The target is the gamma subunit of urease from Ureaplasma parvum, part of the enzyme that hydrolyzes urea. The site combines a largely nonpolar helical surface with an adjacent pair of strands, one of which offers its backbone for hydrogen bonding.

Target sequence: MNLSLREVQKLLITVAADVARRRLARGLKLNYSEAVALITDHVMEGARDGKLVADLMQSAREVLRVDQVMEGVDTMVSIIQVEVTFPDGTKLVSVHDPIYK

Starting antibody Fv: VH: QVQLVESGGGVVRPGRSLRLSCAASGFIFSNQDDNWVRQAPGKGLEWVAYIDNLGDDIYYRDSVKGRFTISRDDSKNTLYLQMNSLRTEDTAVYYCARDSGGTFSLDGRLILMVVWGLGTTVTVSS VL: DIVMTQSPLSLSVTPGEPASISCRSSQSVVHKFGQSVLDWYLQKPGHSPQLLIYLASYRLSGVPDRFSGSGSGTEYTLKISRVEAEDVGVYYCMQSLQWPLTFGQGTKLEIK

Modelled complex:
Amino acid sequence: MNLSLREVQKLLITVAADVARRRLARGLKLNYSEAVALITDHVMEGARDGKLVADLMQSAREVLRVDQVMEGVDTMVSIIQVEVTFPDGTKLVSVHDPIYK
Amino acid sequence: QVQLVESGGGVVRPGRSLRLSCAASGFIFSNQDDNWVRQAPGKGLEWVAYIDNLGDDIYYRDSVKGRFTISRDDSKNTLYLQMNSLRTEDTAVYYCARDSGGTFSLDGRLILMVVWGLGTTVTVSS
Amino acid sequence: DIVMTQSPLSLSVTPGEPASISCRSSQSVVHKFGQSVLDWYLQKPGHSPQLLIYLASYRLSGVPDRFSGSGSGTEYTLKISRVEAEDVGVYYCMQSLQWPLTFGQGTKLEIK
């Protein structure tokens, strides 16, 4: 397999996010890993779509409500930081308090 | 709610060993990074050791390298600190602390200790 | 190691008055993307430490807005706009840019 480490990490996030989406569709609450993966995937896909960092920082905070995650997950996830390559360079997208009430 | 409880502290003579445990409740343990932080009587906070969620990255402060071993057992939802060859300067309250996590970057990680245990006291004296 | 130096080491404040605590690092704690990796912790008497401010200026959820952080490079400040009795304790700055993680020596806040 000739994938770079970064390509492998992106594939793992994509798979975890797909699992998270299926579990949400079944009415299950997400655990820590699923919540982080879903929001991280949103940022990565938005960057591939050419969206602005400022827009992604806001829209990523709209992905998951507190009632969609298991108890305690919202307090454990204070920030998600994603290093993402945009057409104009690699940037760090920081999503503060990503799970909304 | 998330709670951390340390155990395994006590009074021991120099050169002996102790194993500290930190049990987590209220969520799955395997997804967070963990730290041990200590505080000598009347002194400030001092970072001791770190382990990532996979157990792949481990760091120690220099004064404990080779004597202390941090580990985790996800099946028991427990973090450990094995302390060998204890010295009087290791006397402290030992806290476990859980990191917020969520950084996807090859070059760095952000350590935010958002959940702390109650602490367990280790006294090393002759 | 990055040495974190706090001042003052002790502070006595009348309730309702402001307080200010400084933290200086021996080298920059700003990472390659421009964020200051500098956090503030409070340890109330008889309690475990608790995180207040992260990345120099962001309040952790649930922290009162009378707490604010600022600074850049090697100089950082924690401010409390109106000190309340519950704010008593020891305040620590911490950097996590480099291993080992290092705390300042602490600033004890007391009520007059």
């Amino acid at each position: 397999m000739n994938l770079s480490l970064r390509e492998v990490q992106k594939l793992l996030i994509t798979v975890a996010a797909d699992v998270a989406r299926r579990r949400l569709a079944r009415g299950l609450k997400l655990n820590y890993s699923e919540a982080v993966a879903l929001i991280t995937d949103h940022v990565m896909e938005g960057a591939r779509d050419g969206k602005l960092v400022a827009d992604l920082m806001q829209s990523a905070r709209e992905v998951l409500r507190v009632d969609q995650v298991m108890e305690g997950v919202d307090t454990m996830v204070s920030i998600i930081q994603v290093e993402v390559t945009f057409p104009d360079g690699t940037k760090l997208v920081s999503v503060h308090d990503p799970i909304y009430k | 709610q998330v709670q951390l409880v340390e155990s395994g502290g006590g009074v021991v003579r120099p050169g002996r060993s102790l194993r500290l445990s930190c049990a987590a409740s209220g969520f799955i343990f395997s997804n967070q990074d963990d730290n041990w932080v200590r505080q000598a009587p009347g002194k400030g906070l001092e970072w001791v050791a770190y382990i990532d969620n996979l157990g792949d990255d481990i760091y120690y402060r220099d004064s404990v390298k080779g004597r202390f071993t941090i580990s985790r057992d996800d099946s028991k939802n427990t973090l450990y600190l094995q302390m060998n060859s204890l010295r009087t300067e290791d006397t402290a309250v030992y806290y476990c602390a859980r990191d917020s996590g969520g950084t996807f970057s090859l070059d760095g990680r952000l350590i935010l200790m958002v959940v702390w245990g109650l602490g367990t006291t280790v006294t090393v004296s002759s | 190691d990055i040495v974190m130096t706090q001042s003052p080491l002790s502070l006595s404040v009348t309730p309702g008055e402001p307080a200010s605590i400084s933290c200086r690092s021996s080298q920059s704690v700003v990472h390659k993307f421009g964020q200051s990796v500098l956090d503030w912790y409070l340890q109330k008497p008889g309690h475990s430490p608790q995180l207040l401010i992260y990345l120099a200026s962001y309040r952790l959820s649930g922290v009162p807005d009378r707490f604010s952080g600022s600074g850049s490079g090697t100089e950082y400040t924690l401010k409390i706009s109106r000190v309340e009795a519950e704010d008593v304790g020891v305040y620590y700055c911490m950097q996590s840019l480099q291993w080992p993680l290092t705390f300042g020596q602490g600033t004890k806040l007391e009520i007059k």

All structures here are computed, and every verdict on binding is a prediction drawn from a modelled interface, not a measurement. Numbering is sequential along each chain; HC and LC mark the antibody's heavy and light chains, and unmarked residues belong to the target.

At the start, CDR-H3 runs along the target strand at Q81 and E83, with HC F104 reaching to I13 and T40 on the helices. CDR-H1 lies against Y32 and M76, while the light chain covers the strands around L92, S94 and H96.

The first design makes HC G102->Y in CDR-H3, where the glycine hydrogen bonds through its backbone to target Y32 and Q81. The result is a better predicted binder, and the mutation is carried forward. The tyrosine rests against V36 and I80, and its backbone pairs with both I79 and Q81, although the bond to Y32 goes. The ring probably fills nonpolar space between helix and strand that glycine leaves empty.

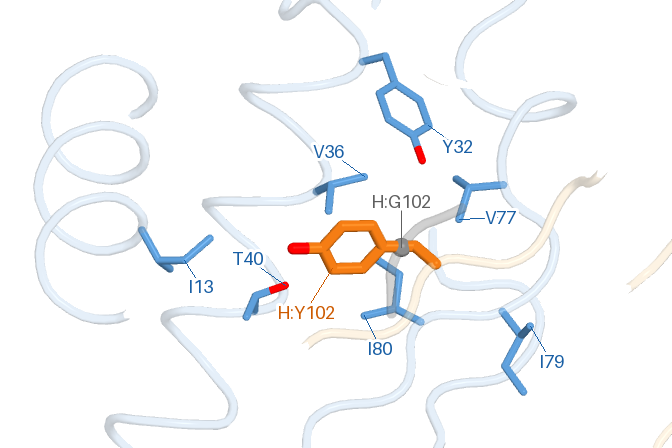
HC G102->Y among target Y32, V36, I79 and I80, with the old residue gray, the new side chain orange and target residues blue. These views use one predicted model apiece and draw its polar contacts as dashes; the discussion ignores those that don't recur across predictions.

Next come HC N31->D and HC Q32->L in CDR-H1. The asparagine lies against target Y32, and the glutamine touches M76 and bonds to its backbone. The modelled interface is about as good as before, so neither is kept. Aspartate hydrogen bonds to S33 and leucine contacts Y32 and M76, apparently an even exchange of polar and nonpolar contacts.

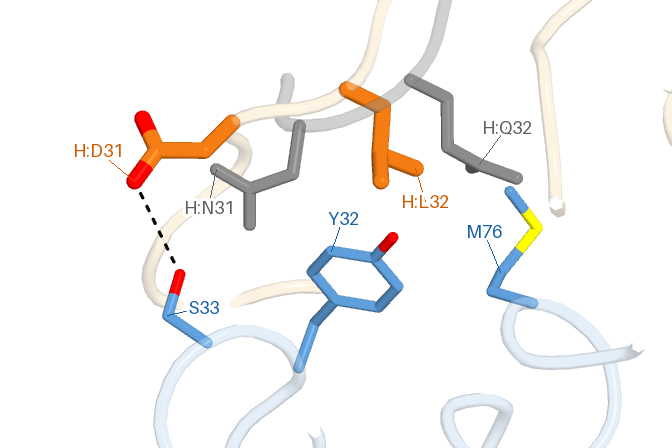
HC N31->D and HC Q32->L beside target Y32, S33 and M76.

The third design combines HC F29->Y and HC Q32->Y, both replacing residues that touch M76, with HC D107->H, which removes a negative charge near E83. It is disfavored by the calculation. Histidine bonds to E83 and HC Y32 contacts target Y32 and M76, but HC Y29 shifts to target N31 and M70, and HC L106 loses L5 and R6. That rearrangement may outweigh any relief of repulsion.

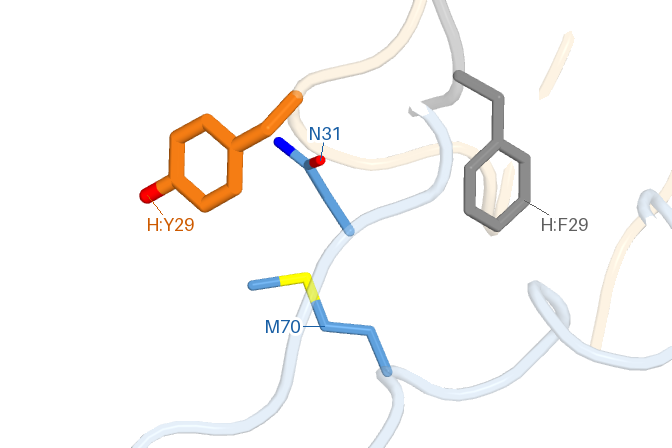
HC F29->Y near target N31 and M70, with the old binder laid onto the new pose.

HC Y102->Q is then tried with LC Q35->I and LC Y58->N. The old residues, respectively, contact V36 and I80, hydrogen bond to Q81 and S94, and lean on H96. The modelled interface deteriorates sharply. HC Q102 keeps the backbone pairing but loses I80, LC I35 trades its predecessor's hydrogen bonds for contact with L92, and LC N58 still meets H96. Losing the ring's packing and the light chain's polar bonds could both contribute.

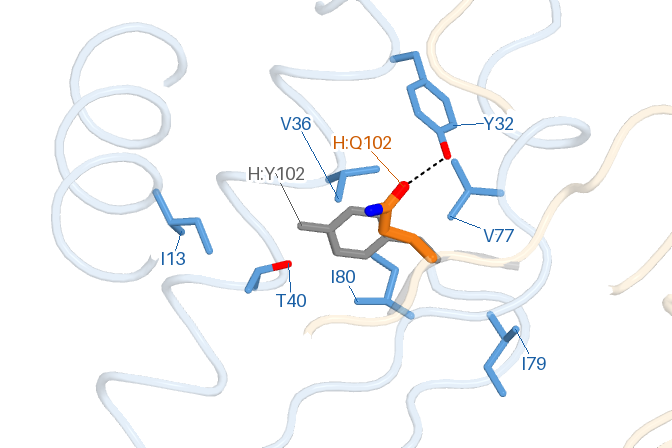
HC Y102->Q among target Y32, V36, I79 and I80.

Another design joins HC F29->I, at a contact with M76, to HC S105->N, where serine bonds to E83, and LC Q35->M, at the partner of Q81 and S94. This is a slightly poorer predicted binder. The isoleucine finds no lasting contact, the asparagine bonds to R6 and the E83 backbone, and the methionine lies on Q81 and L92 without hydrogen bonding. The new bonds may partly offset those lost.

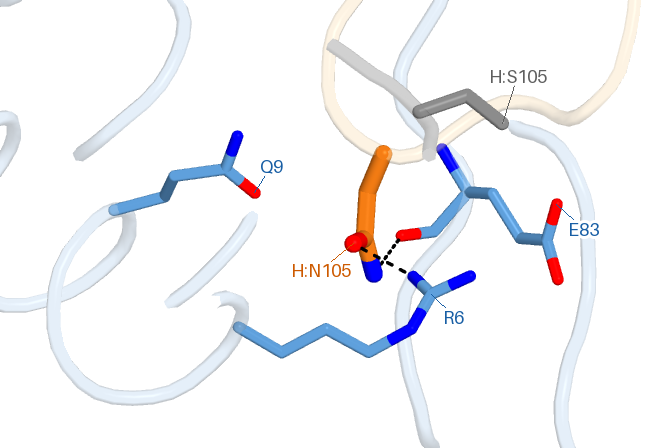
HC S105->N beside target R6, Q9 and E83.

LC L60->Y enlarges a CDR-L2 residue that only grazes S78. The calculation disfavors it. The tyrosine now sits against S78, while HC L106 loses R6 and other heavy-chain contacts appear. These shifts do not clearly explain the result.

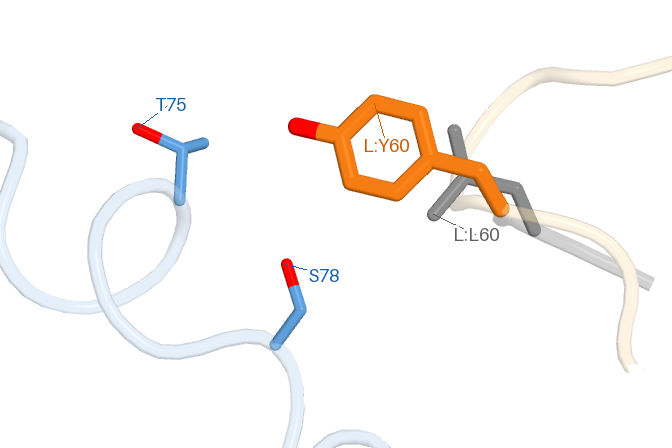
LC L60->Y near target T75 and S78.

The seventh design makes LC F33->Y, LC Q35->L and LC Y54->T. The phenylalanine covers E83, K91 and L92, the glutamine bonds to Q81 and S94, and the framework tyrosine contacts I79 and bonds to H96. It is a far poorer predicted binder, with no reliable placement on the target, so new contacts cannot be read. Disturbing several light-chain supports at once is a plausible cause.

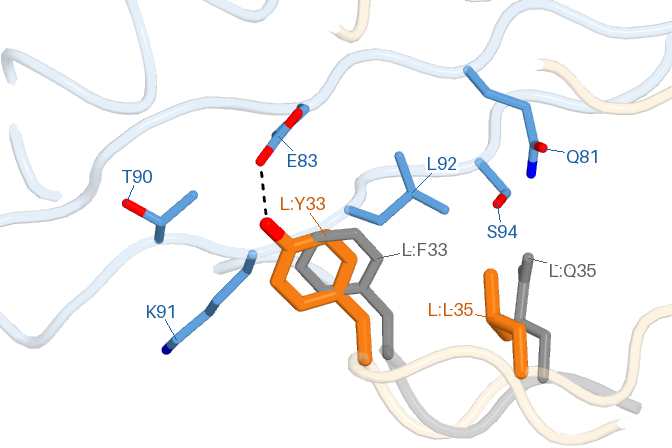
LC F33->Y and LC Q35->L, with target Q81, E83, K91, L92 and S94.

HC S100->L changes a CDR-H3 residue whose backbone pairs with S78. The calculation has no real preference, and serine stays. Leucine preserves the pairing and adds contact with M76 and V77, which suggests that the backbone matters more here than extra packing.

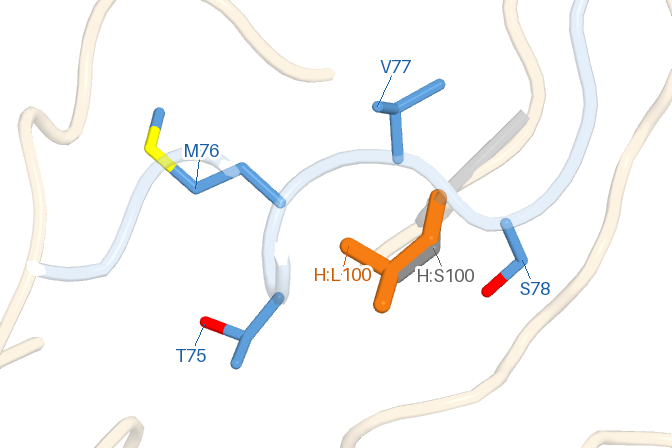
HC S100->L alongside target M76, V77 and S78.

Next door, HC G101->L puts a side chain where glycine just brushes I79. The modelled interface deteriorates. Leucine reaches I79 and Q81, but HC L110 loses I79, HC L106 loses L5, and HC S105 no longer packs against E83. The added bulk seems to displace other parts of the loop.

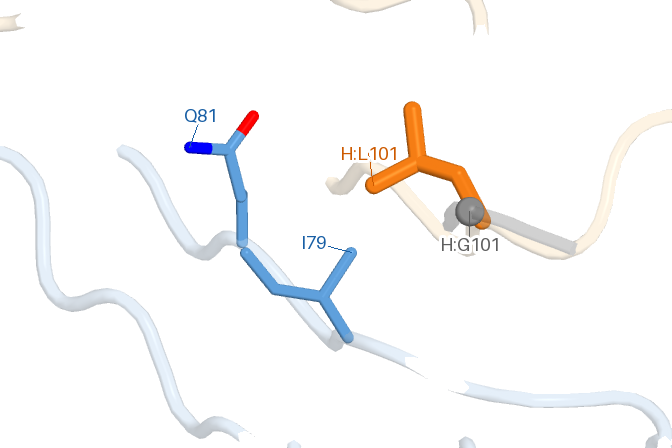
HC G101->L beside target I79 and Q81.

The tenth design carries HC I28->S, HC N31->D and HC D99->N. The isoleucine has no consistent target contact, the asparagine touches Y32, and the aspartate skims M76. The set is slightly favored by the calculation and joins HC Y102 in the best design so far. HC D31 now contacts M76 as well as Y32, while the other two remain peripheral. So small a change in contacts does not identify which mutation helps.

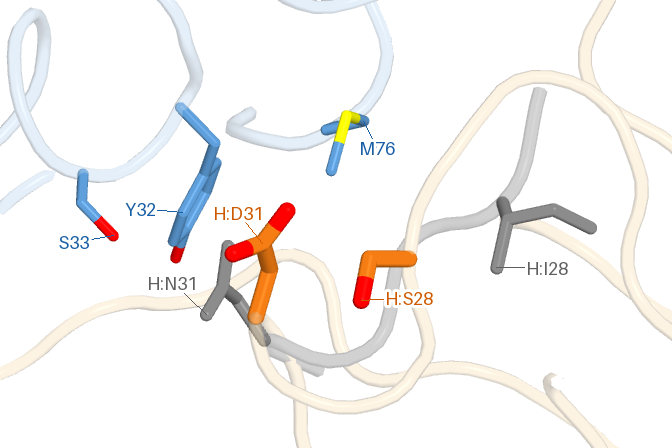
HC N31->D and HC I28->S, with target Y32, S33 and M76.

On this background, HC Y102->G removes the ring from V36 and I80, HC D107->G removes the charge near E83, and HC V114->A trims a residue at the fringe of S78. The calculation strongly disfavors the combination. HC G102 still pairs with I79 and Q81, but the side-chain packing is gone, and the other two scarcely reach the target. Given the first design, the missing ring is probably a substantial part of the loss.

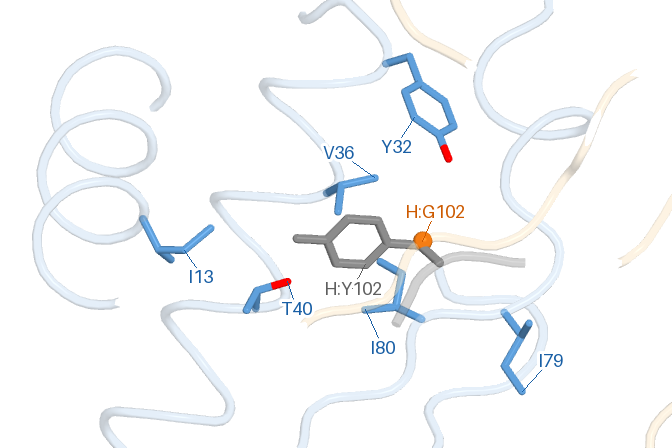
HC Y102->G among target Y32, V36, I79 and I80.

HC F104->I is paired with LC F33->Y. The heavy-chain ring nestles among R6, Q9, K10, I13, T40, M44 and V82, and the light-chain ring lies over E83, K91 and L92. A poorer predicted binder results. Isoleucine keeps the backbone bonds to Q81 and E83 but packs against only I13 and V82. The tyrosine adds a bond to E83, and LC K32 forms a salt bridge there, apparently too little to make up for an underfilled pocket.

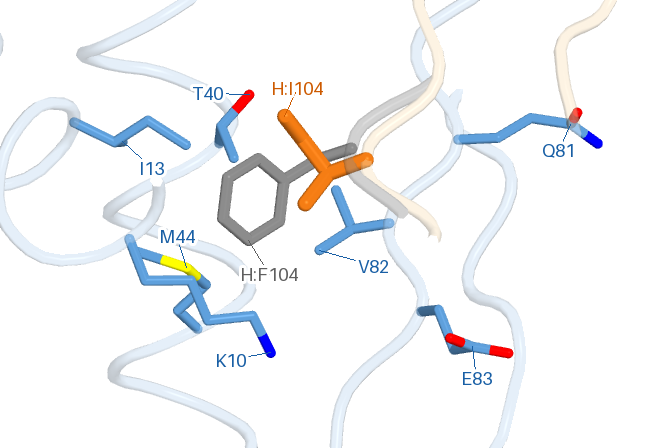
HC F104->I among target K10, I13, T40, M44 and V82.

The next design combines HC Q32->L, at the contact with target Y32 and M76, HC Y102->F, at V36 and I80, and LC F33->Y, over E83, K91 and L92. Predicted binding is essentially unchanged, and none is retained. Leucine keeps the packing without the bond to M76, phenylalanine holds V36 but not I80, and tyrosine adds T90 and a bond to E83. Either aromatic residue seems tolerable at both ring positions, though opposing effects could cancel.

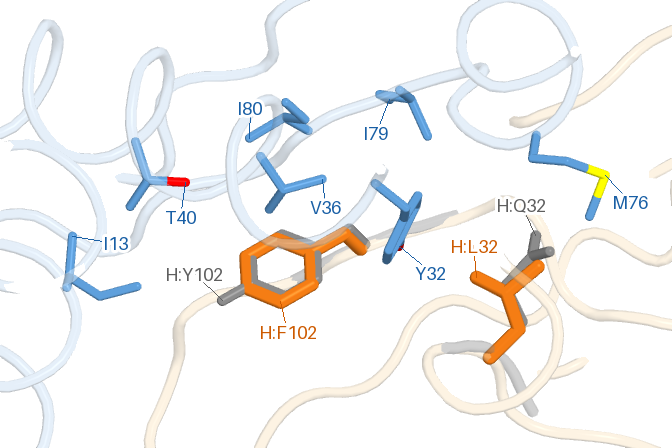
HC Y102->F and HC Q32->L, with target Y32, V36, M76 and I80.

HC D56->G, at a position without stable target contact, is tried with HC T103->I, where threonine bonds to Q81, and HC F104->I, in the helical pocket. This design is disfavored by the calculation. The glycine remains out of contact, HC I103 touches Q81 without the bond, and HC I104 lacks the ring's contacts with R6, K10 and M44. Both designs with this pocket isoleucine fall behind, consistent with a need for a larger side chain, though neither isolates it.

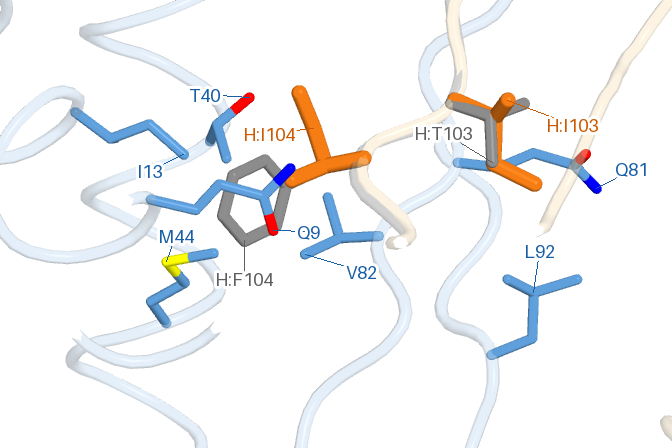
HC F104->I and HC T103->I, with target I13, T40, M44, Q81 and V82.

LC F33->M alone replaces the ring lying across E83, K91 and L92. The modelled interface deteriorates. Methionine retains K91 and L92 but loses E83, suggesting that a broad, flat side chain spans the two strands better than a flexible one.

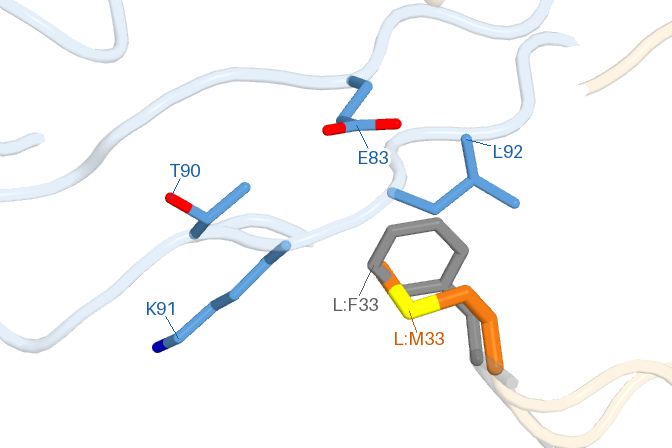
LC F33->M beside target E83, T90, K91 and L92.

HC Q32->L is then combined with HC V114->D. The glutamine contacts target Y32 and M76 and bonds to the M76 backbone, while the valine lightly touches S78. This is a better predicted binder, and both mutations are kept. Leucine maintains the packing, and aspartate sits at the margin of T75 and S78. HC R98 gains a bond to the T75 backbone and HC S100 one to S78, while HC T103 loses Q81. The aspartate may help position its polar neighbors, but neither mutation is tested alone, so the gain belongs to the pair.

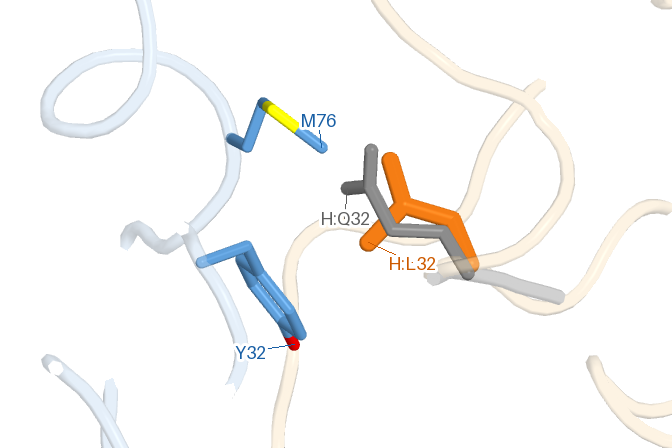
HC Q32->L against target Y32 and M76.

That design is the best overall, a far better predicted binder than the start, with a confidently modelled interface. It carries HC I28->S, HC N31->D, HC Q32->L, HC D99->N, HC G102->Y and HC V114->D.

Final sequence: VH: QVQLVESGGGVVRPGRSLRLSCAASGFSFSDLDDNWVRQAPGKGLEWVAYIDNLGDDIYYRDSVKGRFTISRDDSKNTLYLQMNSLRTEDTAVYYCARNSGYTFSLDGRLILMDVWGLGTTVTVSS VL: DIVMTQSPLSLSVTPGEPASISCRSSQSVVHKFGQSVLDWYLQKPGHSPQLLIYLASYRLSGVPDRFSGSGSGTEYTLKISRVEAEDVGVYYCMQSLQWPLTFGQGTKLEIK

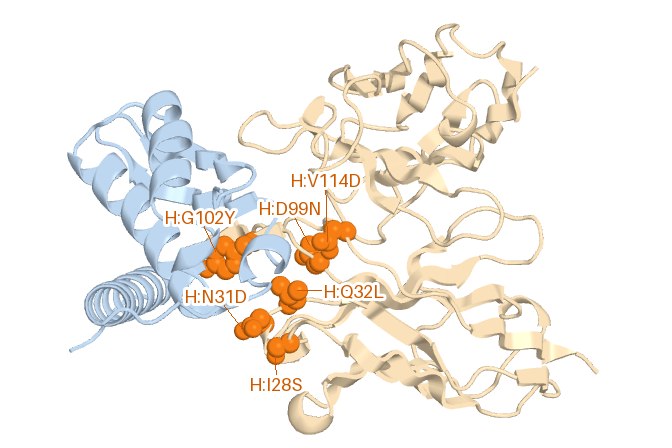
The whole final complex, with the target pale blue, the binder pale orange and side chains that differ from the start as orange spheres.

Against this target, the predictions favor a CDR-H3 that pairs its backbone with S78, I79, Q81 and E83 while presenting aromatic rings to the helices. The clearest case is HC 102, where tyrosine covers V36 and I80 and phenylalanine appears acceptable. At HC 104, phenylalanine seems to suit the pocket around I13, T40 and M44. CDR-H1 covers target Y32 and M76, with either glutamine or leucine serving at HC 32.

On the strands, the favored designs keep an aromatic residue at LC 33, a glutamine at LC 35 bonding to Q81 and S94, and tyrosines at LC 54 and LC 58 against H96, although the evidence for the last three comes from combined mutations. The predictions argue against replacing the central rings with smaller side chains, and against adding bulk at HC 101 or LC 60, where a new local contact comes with losses elsewhere.